# Reading a Binder Interface on a PemK/MazF Family Toxin

We start with the target, a bacterial type II toxin-antitoxin system toxin of the PemK/MazF family. The surface covered by the binder is mixed. Basic side chains stand beside greasy ones, and between them run loops and strand edges whose backbone is open to hydrogen bonds. A good partner has to answer all three features. The binder is a small helical protein of 84 residues.

Structures and binding effects alike are computational predictions here, not laboratory measurements.

Target sequence: MITFNKGDVILIPFPFTDLSATKQRPAVIISSDQFNNNHKDIIVMAITSQVPSQIPEDEYLLSSADMKTSGLPRKSVIKLGKVVTMNQSLIIKKLGKIPNNTVTSILNQFNVSIVRHQPVP

Starting binder sequence: MSKTLSDYYREYRAQNPDPYEAFQAALRAALEDWKAEGLGSMGWTEEELVDFLEEEAESVEKLGLDAEERRRVIRAMIREFRRQ

In silico complex, binder last:
């Protein structure tokens, strides 16, 4: 049984805009272990190495410590507004994991910046 | 903290008018940062790395290479890097 957990960094087919070609992108699982175990789907946020010079409030820059366990080859940000629900069967592989406290920070910033639209302190 | 491909390309392009050579230099620098920073071991296939780096390269301004050309250069650089 393959188990995917909150905070796992995974490789997924994203965006799926060309049926003749497959592009693969990393993402982090933000849905809880309970949700993941009770549904075929998971909820993820996209990851990119397109790191801007000034990090906007809807992006989260992974620290050096976060990167060490992530399996990512480049300095990266989490795109807090690029939230995707997808079937777990589409996951290509697990690349690594980010620390639980970082996932908590990501979700807090998502709530403050995206859902409630309050300035991040 | 390591620089982006855009940062490296801008620096090398200022010194080298050939966009292919400047892009190759930028990619080499980015791969050396990965090695130097001790970031995760290579659980990535060549094509997965090509996909990931091509996305970053897509944002490089004034590169003048289409996606197929970028992927070809990236793949060659990854192969060279992994032979070390």
């Amino acid at each position: 049984m393959i188990t995917f957990n909150k905070g796992d960094v995974i490789l997924i087919p994203f965006p799926f805009t060309d049926l003749s070609a497959t592009k693969q992108r990393p993402a982090v699982i933000i849905s809880s272990d309970q949700f993941n175990n009770n549904h075929k789907d998971i909820i993820v946020m996209a990851i990119t190495s397109q790191v801007p010079s000034q990090i906007p409030e809807d992006e989260y820059l992974l620290s050096s410590a976060d990167m060490k366990t992530s399996g990512l080859p480049r300095k990266s940000v989490i795109k807090l507004g690029k939230v995707v629900t997808m079937n777990q069967s589409l996951i290509i592989k697990k690349l690594g994991k980010i620390p639980n406290n970082t996932v908590t920070s990501i979700l807090n910033q998502f709530n403050v910046s995206i859902v409630r639209h309050q300035p991040v302190p | 903290m390591s620089k982006t491909l855009s940062d490296y390309y801008r620096e090398y392009r200022a010194q080298n008018p050939d966009p292919y050579e400047a892009f190759q230099a930028a990619l080499r620098a980015a791969l050396e940062d990965w090695k130097a920073e001790g970031l995760g071991s290579m659980g990535w296939t060549e094509e997965e790395l090509v996909d990931f780096l091509e996305e970053e390269a897509e944002s490089v301004e004034k590169l003048g290479l289409d996606a197929e050309e970028r992927r070809r250069v990236i793949r060659a650089m990854i192969r060279e890097f992994r032979r070390q």

On the target, the basic residues to watch are K23, R25, R74 and K93. The greasy ones are L11, P26, L72, P73 and L95, and the loop S49 to V51 lies along one side. On the binder, helix 3 supplies much of the contact, helped by helix 2 and the loops at either end of it. Each trial changes the best design so far, which I call the template.

## The middle of helix 3, over S49, Q50 and R74

Trial 1 combines F52V, E56D and E58D, all on binder helix 3. The result is a large predicted loss, and the template stays. In the template, F52 lies against target P26, S49, P73 and R74, while E56 hydrogen-bonds to S49 and forms a salt bridge with R74. E58 only comes near Q50. The triple mutant has no reliably predicted bound arrangement, so its new contacts can't be read. One plausible factor is that valine is too small to cover what phenylalanine covers, but the three mutations aren't separated.

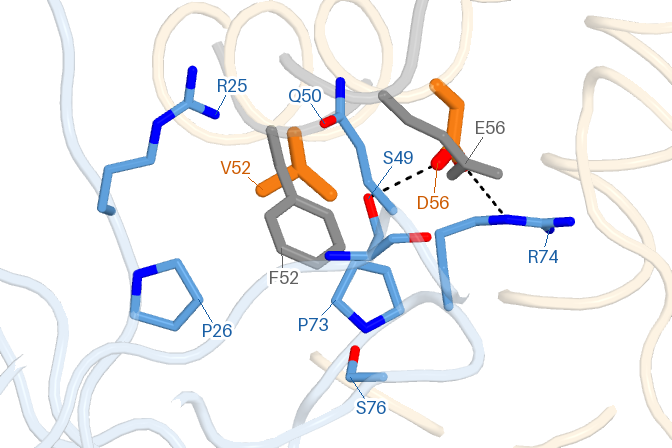
Close-up of F52V and E56D, with the old side chains in gray, the new ones in orange and target residues R25, P26, S49, Q50, P73, R74 and S76 in blue. Here and below, any dashes link polar atoms that lie close in one sampled model; the text counts only contacts that most of the models share.

Trial 2 takes the same template and makes L49H, E58L and S59I, again on helix 3. Together they are predicted to be deleterious, and the template is kept. Before the change, L49 rests on target P73 and S59 on Q50, with E58 at the margin near Q50. Afterwards the model gives no trustworthy placement on the target. Swapping greasy leucine for polar histidine beside a proline may contribute, though the blame can't be assigned to any one mutation.

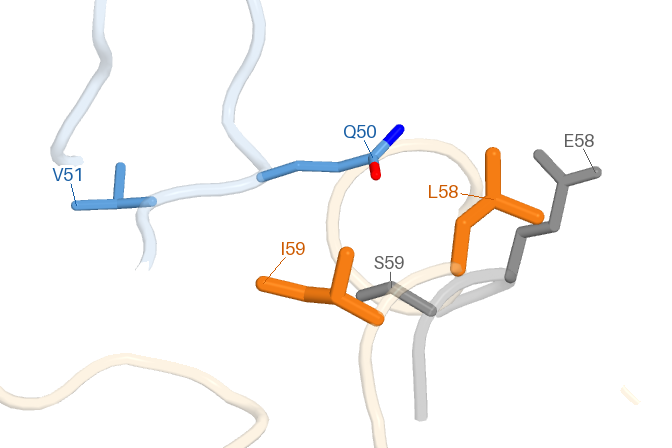
Close-up of S59I and E58L, with target residues Q50 and V51.

Trial 3 is a single mutation, E55W, at the centre of helix 3. It brings a large predicted loss, so the template is unchanged. Here the effect belongs to one position. E55 makes a salt bridge with target R25, a hydrogen bond to T48, and a backbone hydrogen bond to Q50. The variant's bound pose is uncertain, but tryptophan is bulky and uncharged, so it can't replace the salt bridge. That is the likeliest reason for the loss.

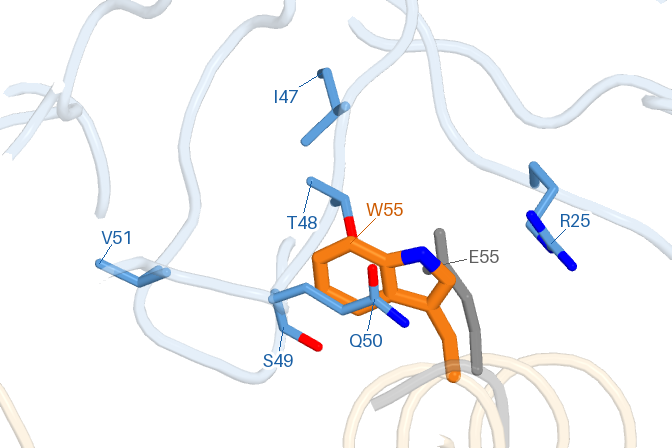
Close-up of E55W, with the variant laid onto the earlier design's pose and target residues R25, I47, T48, S49, Q50 and V51.

## From the R74 edge to K93

Trial 4 moves to the edge of the interface with T4A in the first loop and A30S and D33N on helix 2. It is another large predicted loss, and the template stands. This one is harder to explain. In the template all three residues are only marginal neighbours of target R74, with T4 also near V51, and the mutant has no dependable pose to compare. D33N does remove a negative charge close to an arginine, which may matter, but the contacts alone don't account for the size of the drop.

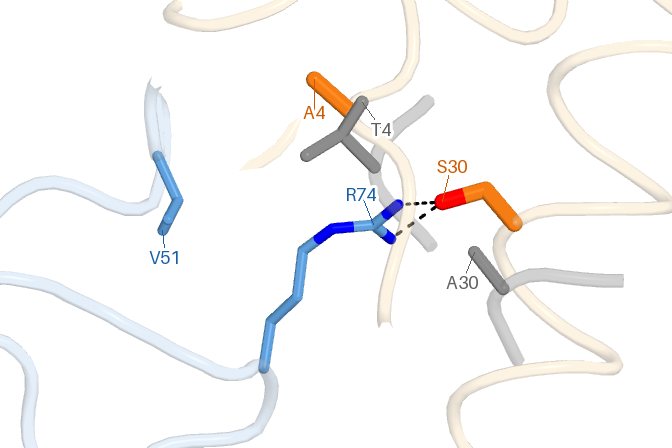
Close-up of A30S and T4A, with target residues V51 and R74.

Trial 5 makes E48Q and E56D on helix 3 and I78L on helix 4. The set is predicted to be deleterious, and the template carries on. E48 packs against target L11 and K93 and forms a salt bridge with K93. E56 serves S49 and R74, as before, while I78 has no lasting contact with the target. Glutamine gives up the charge that pairs with K93, a possible cost. Still, the variant isn't placed confidently, and the shortened acid at 56 could matter just as much.

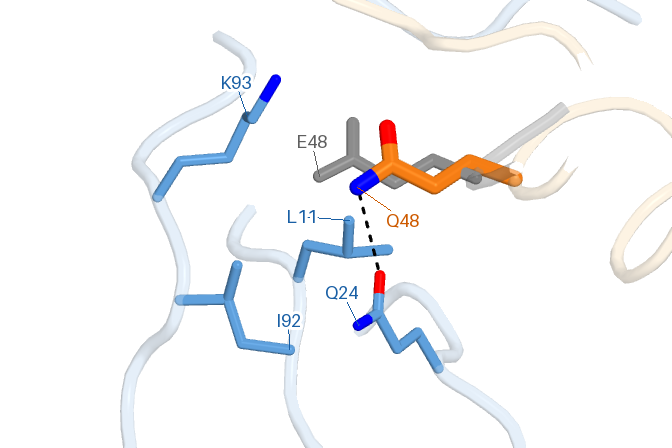
Close-up of E48Q, with target residues L11, Q24, I92 and K93.

## Helices 2 and 3 around P73 and R74

Trial 6 is L53F alone, on helix 3. This is a large predicted gain, and L53F becomes part of the template. The old leucine packs on target R74; the new phenylalanine covers both R74 and P73. Nearby, binder D33 now forms a salt bridge with R74. The simplest inference is that a larger, aromatic side chain covers more of this patch.

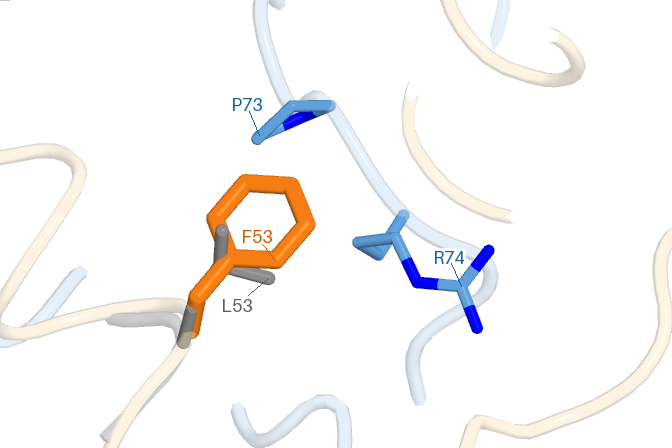
Close-up of L53F, with target residues P73 and R74.

Trial 7 builds on that template with W34V on helix 2, E55D on helix 3 and M77A on helix 4. A predicted gain follows, and all three mutations are carried forward. V34 touches target P73 and R74, where the tryptophan packed on P73 only. D55 keeps the salt bridge with R25 and the hydrogen bonds to T48 and Q50, though it no longer packs on Q50. Residue 77 has no lasting target contact in either form. In the loop, L39 now also reaches P73 and R74, and the backbone of G40 pairs with that of L72. Against this, F53 loses its packing on P73. A smaller residue at 34 may let the neighbouring loop settle closer, but the trial doesn't isolate it.

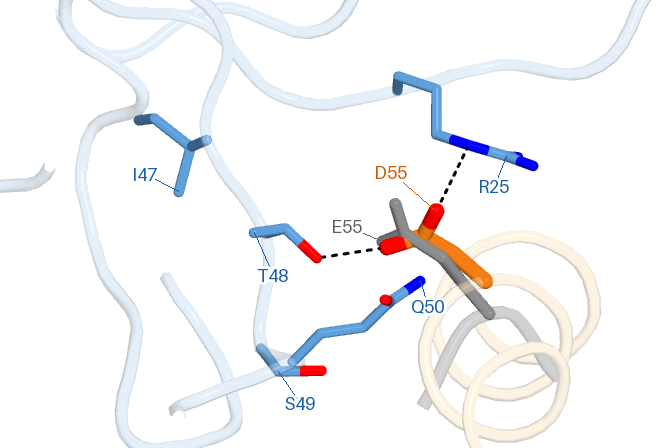
Close-up of E55D, with target residues R25, I47, T48, S49 and Q50.

Trial 8 returns to helix 3 with F53K by itself. The prediction is a large loss, and the template keeps its phenylalanine. In the template, F53 packs on target R74. Lysine would put a positive charge near that arginine, and repulsion between like charges is a reasonable explanation, although the mutant's pose is unresolved.

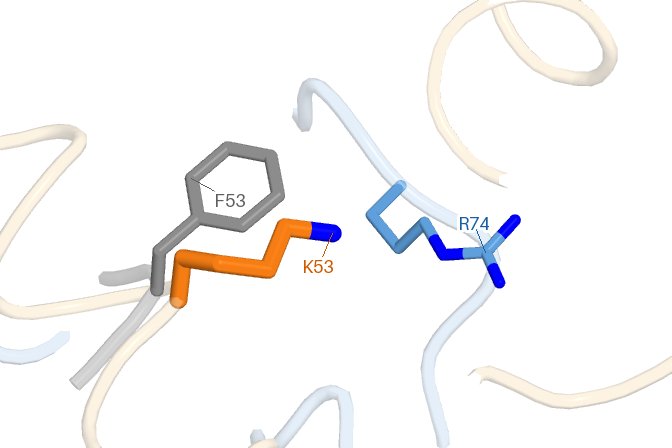
Close-up of F53K, with target residue R74.

Trial 9 joins A30E on helix 2, W44F in the loop before helix 3, and E56Q on helix 3. Despite some new contacts, it is a large predicted loss, and the template remains. E30 does pick up a salt bridge with target R74, as does binder E37. But F44 keeps only P73 and L95, where W44 also covered L11 and L72 and hydrogen-bonded to the backbone of G71. Q56 gives up its salt bridge with R74 and its hydrogen bond to S49. The new charge pairs evidently don't make up for the whole set of changes, and the smaller ring at 44 is one likely cost.

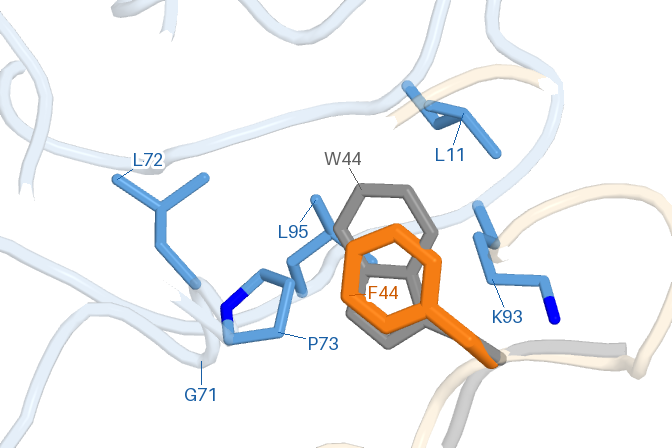
Close-up of W44F, with target residues L11, G71, L72, P73, K93 and L95.

## The basic strand and its neighbouring loops

Trial 10 makes G40M in the loop after helix 2, with F52M and E58W on helix 3. The outcome is a large predicted loss, and nothing is carried forward. M40 loses the backbone hydrogen bond that G40 shares with target L72. M52 holds P73 and R74 but lets go of P26 and S49. W58 lies near K23 and Q50 without the salt bridge that E58 makes with R25 in this template. Flexible methionine seems a poor stand-in for the flat ring at 52, with the usual caution about combined mutations.

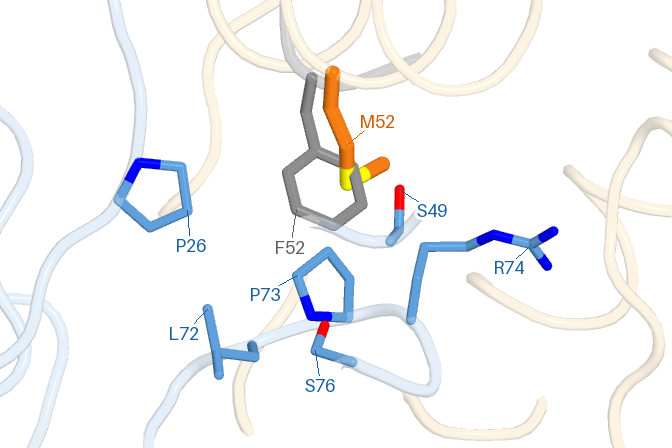
Close-up of F52M, with target residues P26, S49, L72, P73, R74 and S76.

Trial 11 tests D51E alone on helix 3. It is predicted to be neutral, so the template is retained. D51 packs on target K23, its side chain hydrogen-bonds to the backbone of Q24, and its own backbone hydrogen-bonds to R25. With glutamate these become loose approaches to the same three residues. The acid charge beside a basic strand is preserved, which may be why so little is lost.

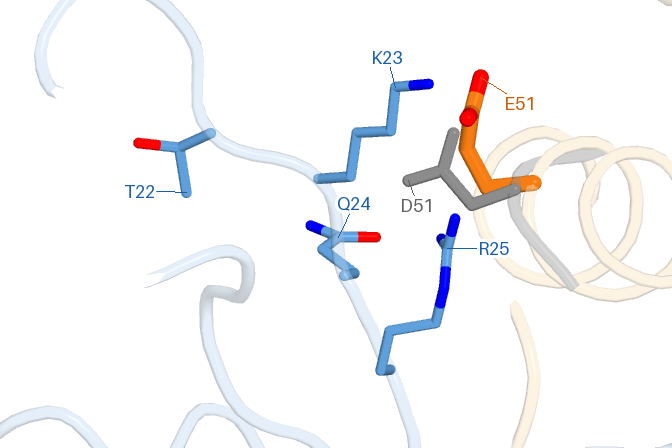
Close-up of D51E, with target residues T22, K23, Q24 and R25.

Trial 12 goes back to the R74 side with A30I and V34F on helix 2 and F53I on helix 3. Together they produce a large predicted loss, and the template is untouched. I30 packs on target R74 but replaces an alanine whose backbone hydrogen-bonds there. F34 still covers P73 and R74, yet I53 has no steady contact with the target at all. W44 also loses L11 and L72. Losing the aromatic ring at 53 is a likely part of the problem, since isoleucine doesn't recover its contact.

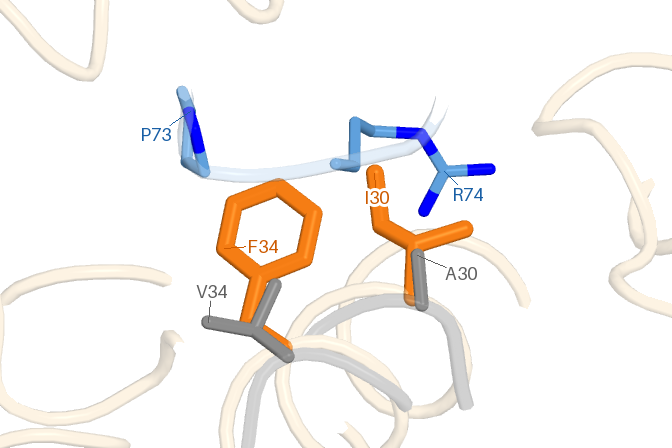
Close-up of V34F and A30I, with target residues P73 and R74.

Trial 13 combines M1W at the start of the chain with D55Y and E58T on helix 3. It is a large predicted loss, leaving the template as it was. M1 has no lasting target contact here, whereas D55 and E58 both form salt bridges with target R25. The mutant's placement can't be trusted, but both acids facing that arginine are gone, and this loss of charge is the plainest explanation.

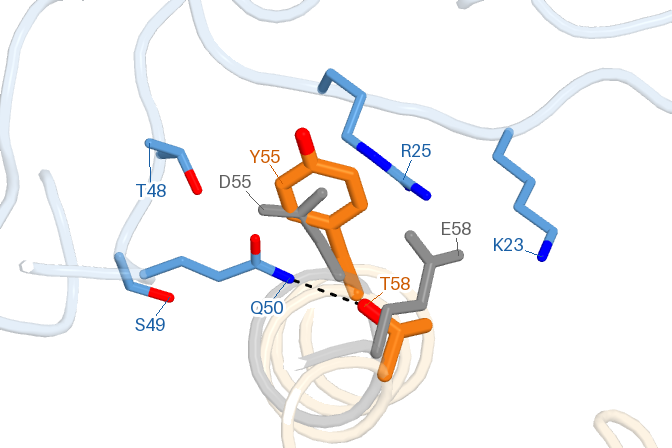
Close-up of D55Y and E58T, with target residues K23, R25, T48, S49 and Q50.

Trial 14 changes E58 alone, to lysine: E58K. The prediction is neutral, and the template keeps glutamate. That is a surprise, because the salt bridge with target R25 disappears and a positive charge now sits near K23 and R25. New backbone hydrogen bonds from binder S2 to K75 and from E37 to K68 may offset this, but the contacts don't settle the matter.

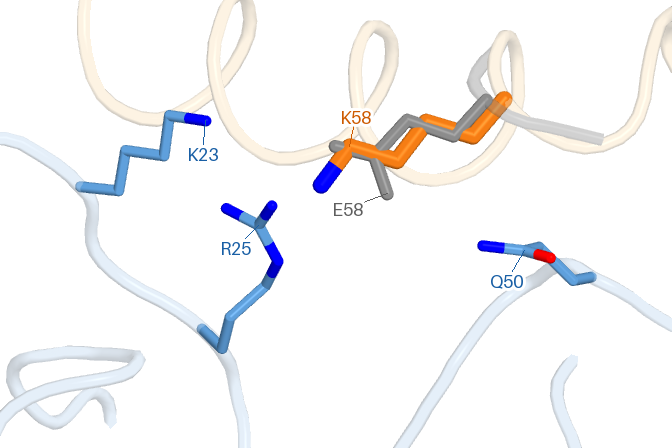
Close-up of E58K, with target residues K23, R25 and Q50.

## The binder's framework and the loop at G40

Trial 15 is L5E, a single mutation on helix 1. A large predicted loss results, and the template stays. L5 is at most a distant neighbour of target R74, so lost contacts don't explain the drop. A charge in place of a greasy side chain may upset the binder's own packing; with no reliable pose, that remains a guess.

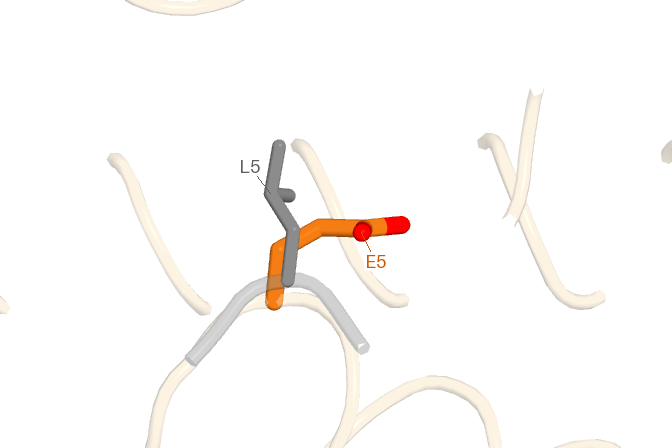
Close-up of L5E, where no target residue is close enough to be drawn.

Trial 16 makes three conservative swaps: R13K on helix 1, E54D on helix 3 and I78V on helix 4. The set is predicted to be neutral, and the template is kept. Residues 13 and 78 have no steady target contact before or after. D54 maintains the salt bridge that E54 forms with target K23. Similar chemistry at each position fits the small effect, even though a few contacts shift elsewhere.

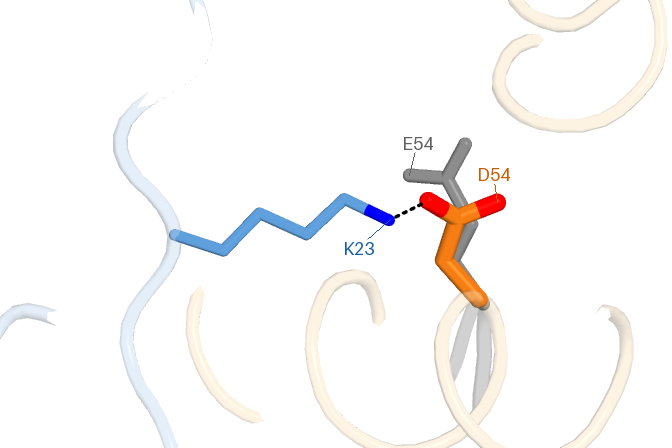
Close-up of E54D, with target residue K23.

Trial 17 isolates the loop position with G40T. This too is predicted to be neutral, so glycine remains in the template. The backbone hydrogen bond with target L72 is lost, while T40 packs on neighbouring G71. One contact may roughly pay for the other.

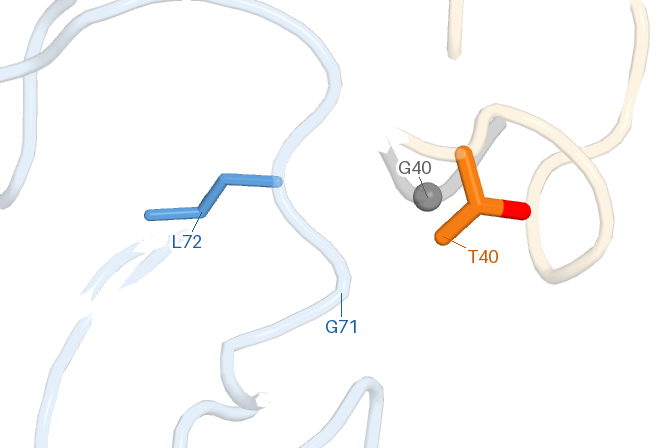
Close-up of G40T, with target residues G71 and L72.

## The K93 end of helix 3

Trial 18 brings together S41Q in the loop, with E48Q and S59G on helix 3. The combination is predicted to be beneficial, and all three mutations enter the template. Q48 stays packed on target L11 and replaces the salt bridge with K93 by hydrogen bonds to both K93 and Q24. Q41 remains a marginal neighbour of P73, and G59 touches Q50 less than serine did. Elsewhere M1 now packs on K75 and E54 on K23, while the G40 hydrogen bond to L72 is lost. Glutamine's ability to bond with two polar partners may help, but the gain belongs to the set.

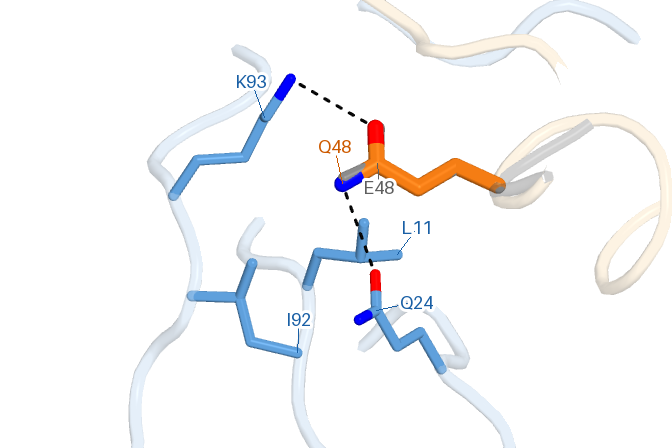
Close-up of E48Q, with target residues L11, Q24, I92 and K93.

This last template is the best design overall, a large predicted gain over the start. It carries L53F, W34V, E55D, M77A, S41Q, E48Q and S59G.

Final binder sequence: MSKTLSDYYREYRAQNPDPYEAFQAALRAALEDVKAEGLGQMGWTEEQLVDFFEDEAEGVEKLGLDAEERRRVIRAAIREFRRQ

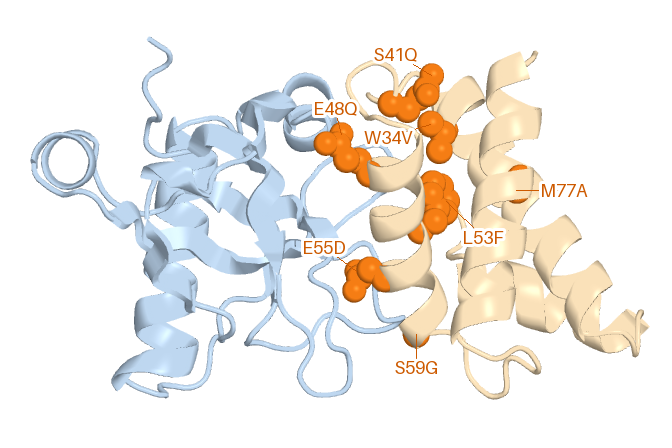
The whole final complex, with the target in pale blue, the binder in pale orange and the side chains that differ from the start as orange spheres.

## What this target wants from a binder

The predictions favor aromatic cover around P73 and R74. Position 53 gives the clearest lesson: phenylalanine improves on leucine, lysine is strongly disfavored, and isoleucine appears in a losing set. Phenylalanine at 52 and tryptophan at 44 also look worth keeping, though their replacements were tried only alongside other mutations. At 34, valine belongs to a winning set and phenylalanine to a losing one, so bulk isn't favored everywhere.

Facing R25, position 55 wants an acid. Tryptophan alone is costly there, and aspartate keeps the key contacts within a winning set. Acids also suit K23 from positions 51 and 54, where aspartate and glutamate look interchangeable, with 54 tested only in company. Glutamate at 56 serves both S49 and R74, and every set that alters it loses.

Some positions call for less certainty. Glutamine at 48 appears in both a losing and a winning set, so its own value is open. Position 58 tolerates even lysine when changed alone, and the loop at 40 accepts threonine.

The predictions advise against placing a positive charge at 53, removing the acid at 55, or putting a charge at position 5, which matters despite lying away from the main contacts.